Scientist: The target is a HIRAN domain-containing protein from Micrococcaceae, possibly a single domain of it: MRNYEAEKARATAAGQSVKSYRAGYLPPEAAKGQLVAGSDGMPPLRLVASNNGLDLALPDGELVDYKILALRHFKIFAFRLVGLGFYQDPDKPFRFRNGQRIQAVREPDNEHDANAVAIYIGRPAKKIGYVNKQRAAWVAKLLDSGQKLDGIIIQSKSASPRVLLTTPEMLAYLQRG

The starting design is a 63-residue minibinder: DLEEEENEFFKLLDAYAESDDPEKREELMQQMIKILRKQKFYSGLSEERLREIVEDFYKMLMQ

This is the structural model for those sequences.
């Protein structure tokens, strides 16, 4: 991804149309609030502590809704865990913490959903549920193509915790702050 | 509604991937672009850039 400021300066100096830049350059007034990858190929996002646990934030602190399509372009999936009640012992409920690592495991032979992706925690690994339906097909396709995905709990206090699942490189990047 | 937009976008993308008809593919492309224009991070982009974004999603689907 080309440097946004350098692209903007060159376009202004040359008087050229913005459509000539493949790096997502926009006129200044159109660039406000855009989620554009920097020169390192990474979006301007980081994980921050919030009232709900960990949320995604822009550099100015604005929180980003996990349901926007732009996040999928960066292979960032945030979803409420499905099926926790089936896997949890009511006498010994799971105690989740924000930042706790999870593992995503493909279940291509799942009789209820060929796109099933199970979520595990701990050592020994214990199944806690599944990726939700809206994301399962996409996540399954990425895993089946050989893309490694890593994840963490980001909202541990809700009745159904929220998981963030992404590439190892993106996870390390988002946690840098 | 972001959830409805997400669901519709991926329905259209699946249909786009399955169609061989150039006219139908263009119709589907325009519908997907319309959805992207509703979203904060895409709304200011040119049609040319929005087409590139849809094609990136398509490439990810066709891996």
């Amino acid at each position: 991804m080309r440097n946004y400021e350098a692209e903007k300066a060159r376009a202004t100096a040359a008087g050229q149309s913005v459509k000539s830049y493949r790096a997502g350059y926009l006129p200044p007034e159109a660039a406000k609030g855009q989620l554009v990858a920097g020169s390192d190929g990474m979006p301007p996002l980081r994980l921050v502590a919030s009232n709900n646990g960990l949320d995604l934030a822009l550099p100015d602190g604005e929180l980003v809704d996990y349901k926007i399509l732009a996040l999928r372009h960066f292979k960032i999936f945030a979803f409420r865990l499905v099926g926790l009640g089936f896997y949890q012992d009511p006498d010994k409920p799971f105690r989740f913490r924000n930042g706790q690592r999870i593992q995503a495991v493909r279940e291509p032979d799942n009789e209820h959903d060929a796109n099933a992706v199970a979520i595990y925690i701990g050592r020994p690994a214990k199944k806690i549920g599944y990726v939700n339906k809206q994301r399962a097909a996409w996540v399954a396709k990425l895993l089946d193509s050989g893309q490694k995905l890593d994840g963490i709990i980001i909202q541990s206090k809700s009745a159904s915790p929220r998981v963030l699942l992404t590439t190892p490189e993106m996870l390390a990047y988002l946690q840098r702050g | 509604d972001l959830e409805e937009e997400e669901n519709e976008f991926f329905k259209l993308l699946d249909a786009y991937a399955e169609s061989d008809d150039p006219e139908k593919r263009e119709e589907l492309m325009q519908q997907m672009i319309k959805i992207l224009r509703k979203q904060k991070f895409y709304s200011g982009l040119s049609e040319e850039r929005l087409r590139e974004i849809v094609e990136d999603f398509y490439k990810m689907l066709m891996q």

What is the site like?

Colleague: Target L69 and W138 offer hydrophobic surface near R72, H73, Q134 and R135, with a loop around Q34 and L35 alongside. The binder meets them mainly through its first and third helices and a loop. All structures and outcomes here are model predictions, untested by experiment.

Scientist: The first round is E52Q. Binder E52, in the third helix, has no steady contact with the target. What happens?

Colleague: Predicted binding is essentially unchanged, so the starting design remains the current lead. Q52 makes no lasting contact either, suggesting this charge matters little.

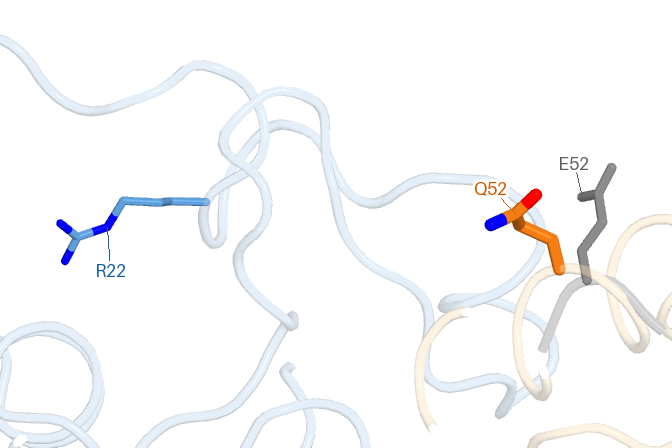
E52Q near target R22, with the old side chain gray, the new one orange and target residues blue. These views use one predicted model apiece and draw its polar contacts as dashes; the discussion ignores those that don't recur across predictions.

Scientist: And E3H/E6W, in the first helix? E3 hydrogen-bonds to target Q134, while E6 lies against L69 and forms salt bridges with R72 and R135.

Colleague: Predicted binding is much weaker, and the binder cannot be placed reliably. Losing acids near those arginines could hurt, as could tryptophan's bulk, but the substitutions aren't separated.

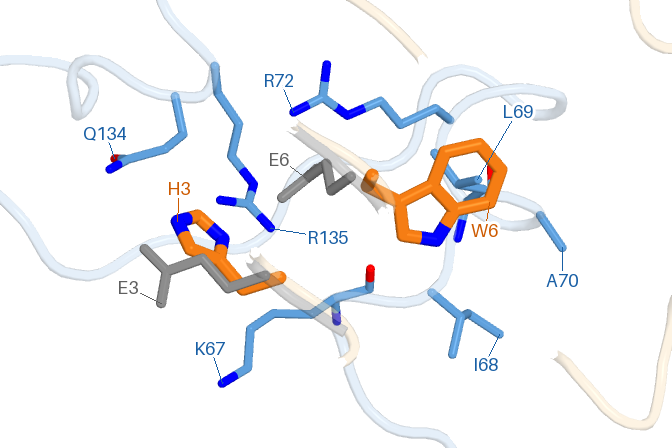
E3H/E6W laid onto the earlier pose, near target L69, R72, Q134 and R135.

Scientist: What about F10W/F41Q? F10 touches target L69, R72 and W138. Loop residue F41 nestles among the target's G33 to L35, L58, V64, I68 and A70.

Colleague: That pair comes out behind in the prediction, with an uncertain pose. Both substitutions alter well-packed rings, so either could be responsible.

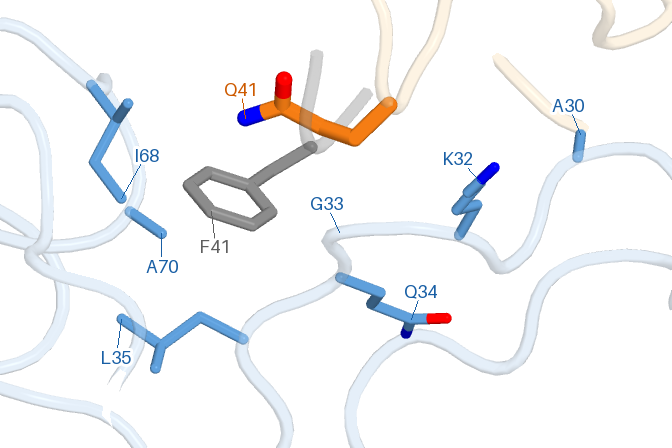
F41Q, from the pair, near target Q34, L35, I68 and A70.

Scientist: Next is L2E. L2 rests against target D65 and I68.

Colleague: This is expected to be a weaker binder, again without a dependable pose. Glutamate may be repelled by D65.

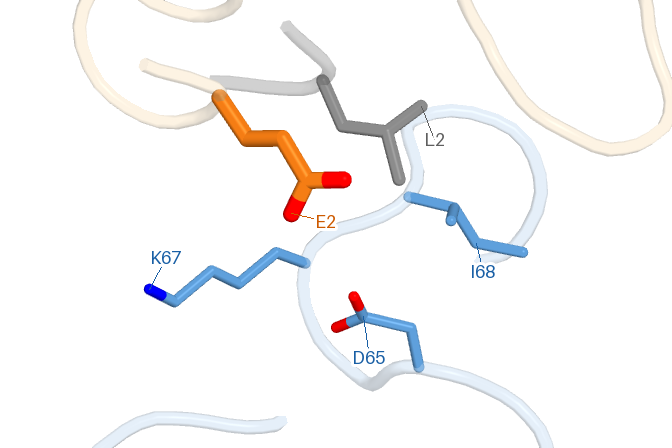
L2E beside target D65, K67 and I68.

Scientist: How does E6Q/N7D fare? E6 has those arginine salt bridges, and N7 only grazes target Q134.

Colleague: Predicted binding is stronger, making this the current lead. Q6 keeps L69 and hydrogen-bonds to R72 and the K67 backbone, while D7 still grazes Q134. Binder E3 trades Q134 for K67 and a salt bridge with R135, and L2 loses its packing. The rearranged polar network may help, though neither substitution can be credited alone.

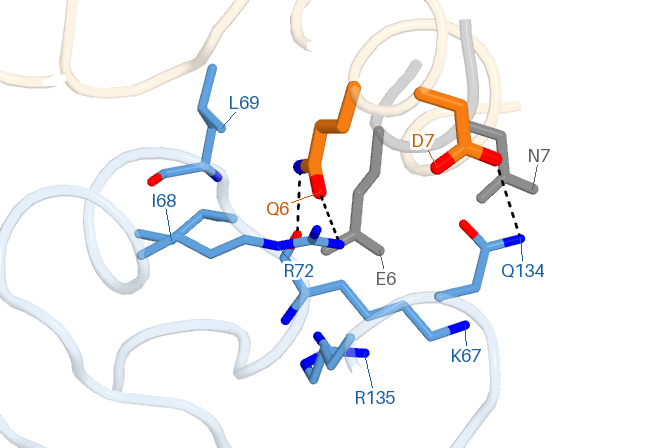
E6Q/N7D near target K67, L69, R72, Q134 and R135.

Scientist: And G44Q? That loop glycine has no lasting target contact.

Colleague: The prediction hardly moves, and the current lead stays. Q44 just brushes target Q34, probably too lightly to matter.

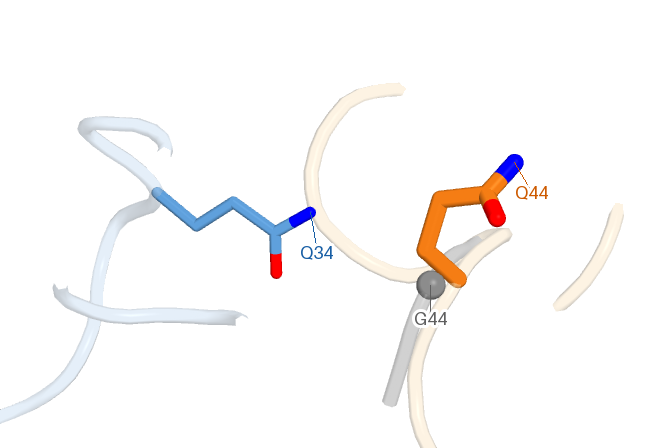
G44Q beside target Q34.

Scientist: What does Y42D do? Y42 lies against target L69 and A70 and hydrogen-bonds to H73.

Colleague: It weakens predicted binding. D42 holds no steady contact, and the pose shifts. Binder F41 leaves Q34 and L35 for L69 and A70, and K40 loses its salt bridge with target E62. A short, charged side chain seems a poor cover for this nonpolar patch.

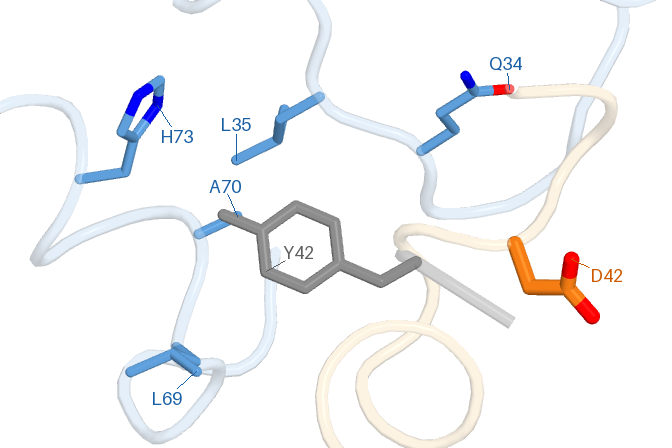
Y42D near target L69, A70 and H73.

Scientist: Then F41H, where the phenylalanine contacts target Q34, L35, L58, V64 and I68?

Colleague: It comes out ahead in the prediction and becomes the current lead. H41 keeps Q34, L35 and I68, hydrogen-bonds to the G33 backbone, and pairs backbone to backbone with L35. Binder Q39 gains a bond to L69's backbone, though the E3–R135 and Y42–L69 contacts disappear. A smaller, polar ring plausibly suits a pocket edged with backbone groups.

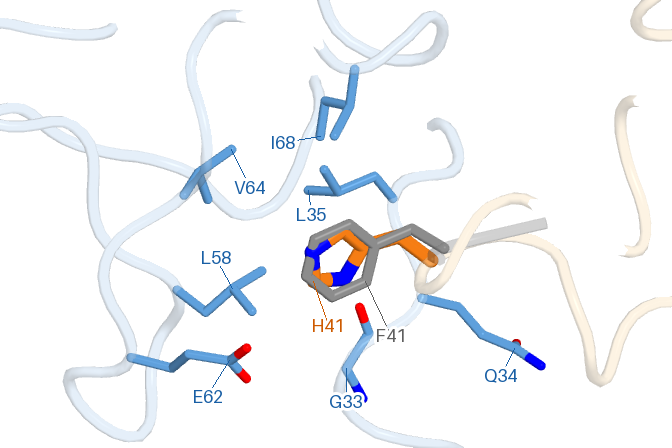
F41H among target G33, Q34, L35, L58, V64 and I68.

Scientist: What about Q6W? Q6 touches target L69 and hydrogen-bonds to R72 and the K67 backbone.

Colleague: Predicted binding is far weaker. W6 keeps the backbone bond and spreads across K67, I68, L69, R72 and R135, but loses the hydrogen bond to R72. Broader packing apparently cannot replace that polar pairing.

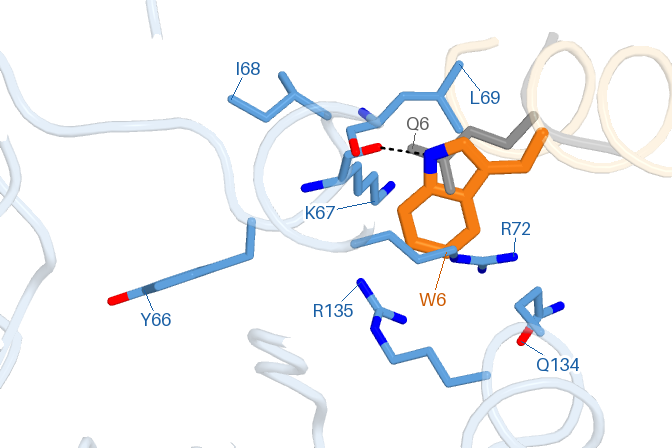
Q6W near target K67, I68, L69, R72 and R135.

Scientist: And F10W by itself, at the phenylalanine against target L69, R72 and W138?

Colleague: Expect a much weaker binder. W10 touches the same residues, but binder Q6 loses its bond to R72. The larger ring may disturb that arginine, although the contacts hardly explain so large a predicted drop.

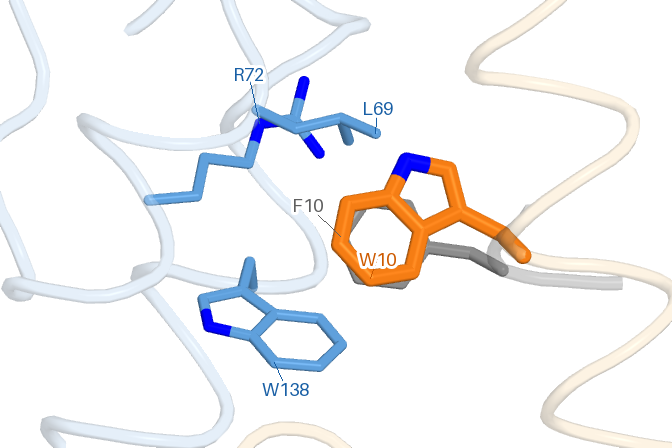
F10W against target L69, R72 and W138.

Scientist: Next comes I53K, in the third helix. I53 leans on target H73.

Colleague: It falls far behind in the prediction, and no trustworthy pose emerges. Lysine may bring charge where nonpolar packing is needed, against the target or within the binder.

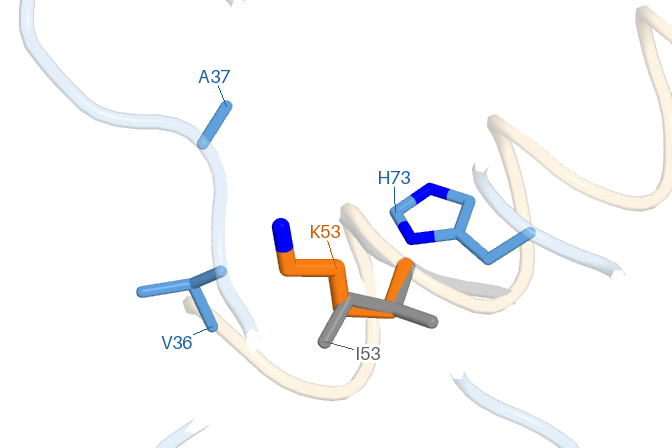
I53K laid onto the earlier pose, near target V36, A37 and H73.

Scientist: How about L45H? This loop leucine touches target Q34 and V36.

Colleague: Predicted binding is much weaker, with the binder's position unresolved. A rigid, polar ring probably fits beside V36 less well than leucine.

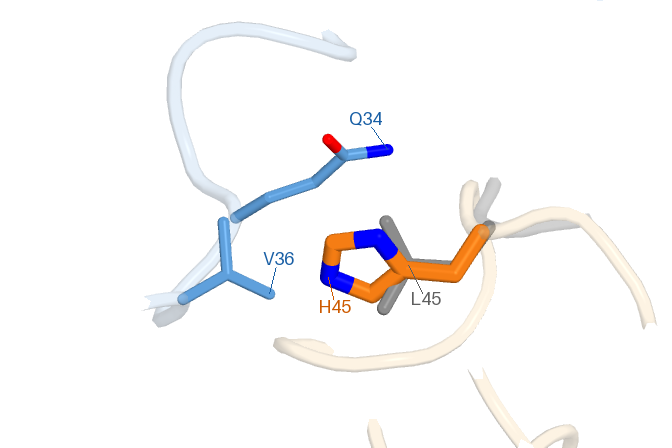
L45H laid onto the earlier pose, beside target Q34 and V36.

Scientist: And F57L? F57, in the third helix, contacts target L69, R72 and H73.

Colleague: That is expected to be a far weaker binder. L57 keeps H73 and touches W138, but gives up L69 and R72. Binder F10 also loses L69, and H41 loses Q34. New contacts from binder L36 to L69 and M60 to L142 apparently don't compensate for the missing ring.

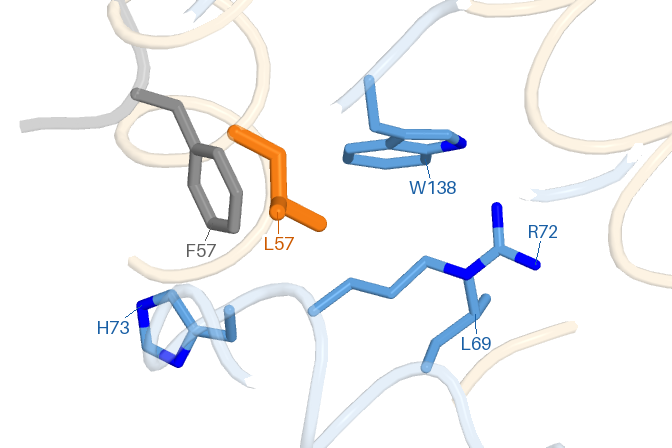
F57L among target L69, R72, H73 and W138.

Scientist: What happens with G44F? In the current lead, G44 only skims target Q34.

Colleague: Predicted binding is stronger, and the substitution is kept. F44 lies against K32 and Q34, and its backbone hydrogen-bonds to Q34. Binder Y42 regains L69 and Q6 bonds to Q134, while H41 loses Q34. The ring likely covers the nonpolar stretches of those long side chains better than glutamine did.

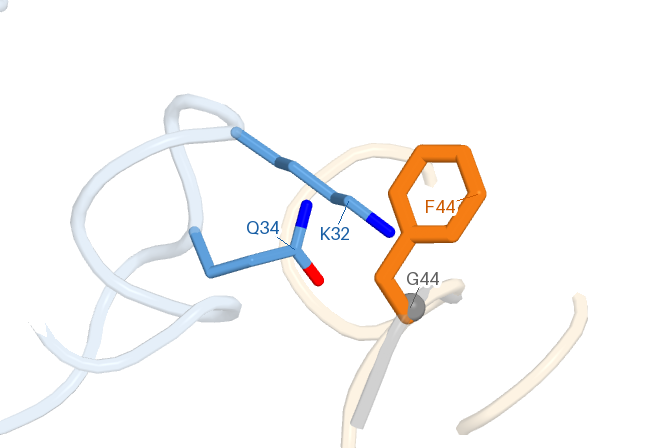
G44F beside target K32 and Q34.

Scientist: And Q6E, restoring the original residue? Q6 now touches target L69 and hydrogen-bonds to R72, Q134 and the K67 backbone.

Colleague: It comes out ahead in the prediction and takes over as the current lead. E6 keeps L69 and Q134, exchanging the backbone bond for salt bridges with R72 and R135. Binder L2 returns to D65 and I68, and F44 moves from K32 to L26. Charge pairing probably helps. The earlier gain from E6Q/N7D may therefore have come from D7, or the preference may depend on the surrounding substitutions.

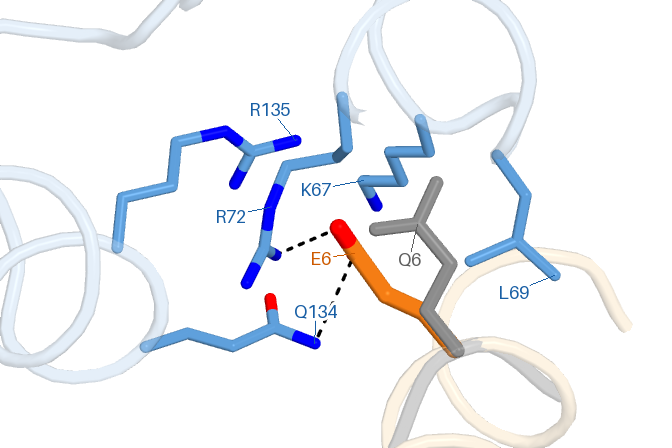
Q6E, with the old binder laid onto the new pose, near target K67, L69, R72, Q134 and R135.

Scientist: What about D20S, at a loop residue with no steady target contact?

Colleague: It is expected to be a stronger binder and is carried forward. S20 has no steady contact either, and F44 returns from L26 to K32. The contacts don't explain the gain.

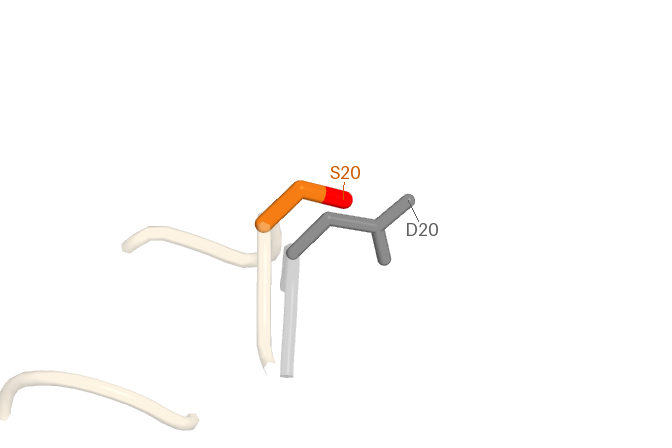
D20S, with no target residue close enough to be drawn.

Scientist: Which design is best overall?

Colleague: That one, carrying N7D/D20S/F41H/G44F. Its predicted binding is far stronger than the starting design's, and its modelled interface is confident: DLEEEEDEFFKLLDAYAESSDPEKREELMQQMIKILRKQKHYSFLSEERLREIVEDFYKMLMQ

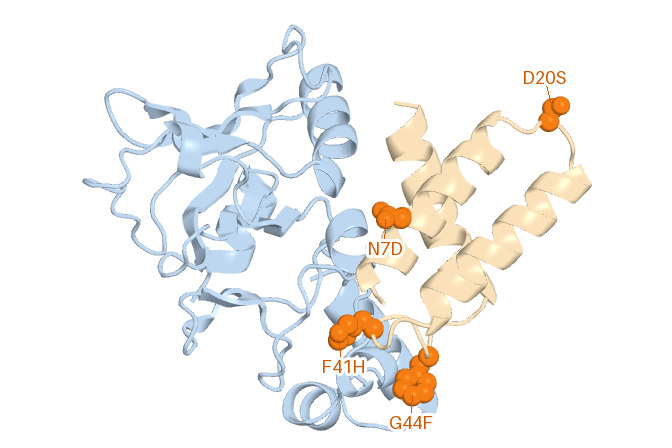
The whole final complex, with the target pale blue, the binder pale orange and side chains that differ from the start as orange spheres.

Scientist: So what does this target want from a binder?

Colleague: The predictions favor phenylalanine at binder positions 10 and 57, around target L69, R72, H73 and W138, supported by nonpolar L2 and I53. They favor a slender polar side chain at position 6, glutamate in this background, facing R72 and R135. Binder D7 bonds to target Q134 nearby, though its contribution is never isolated.

In the binder's loop, they favor H41 for bonding to the target backbone, Y42 over L69 and A70, an aromatic ring at 44 against K32 and Q34, and L45 against V36. Serine is preferred to aspartate at 20, for unclear reasons.

They argue against tryptophan at 6 or 10, shrinking F57 to leucine, histidine at 45, and the charges tried at 2, 42 and 53.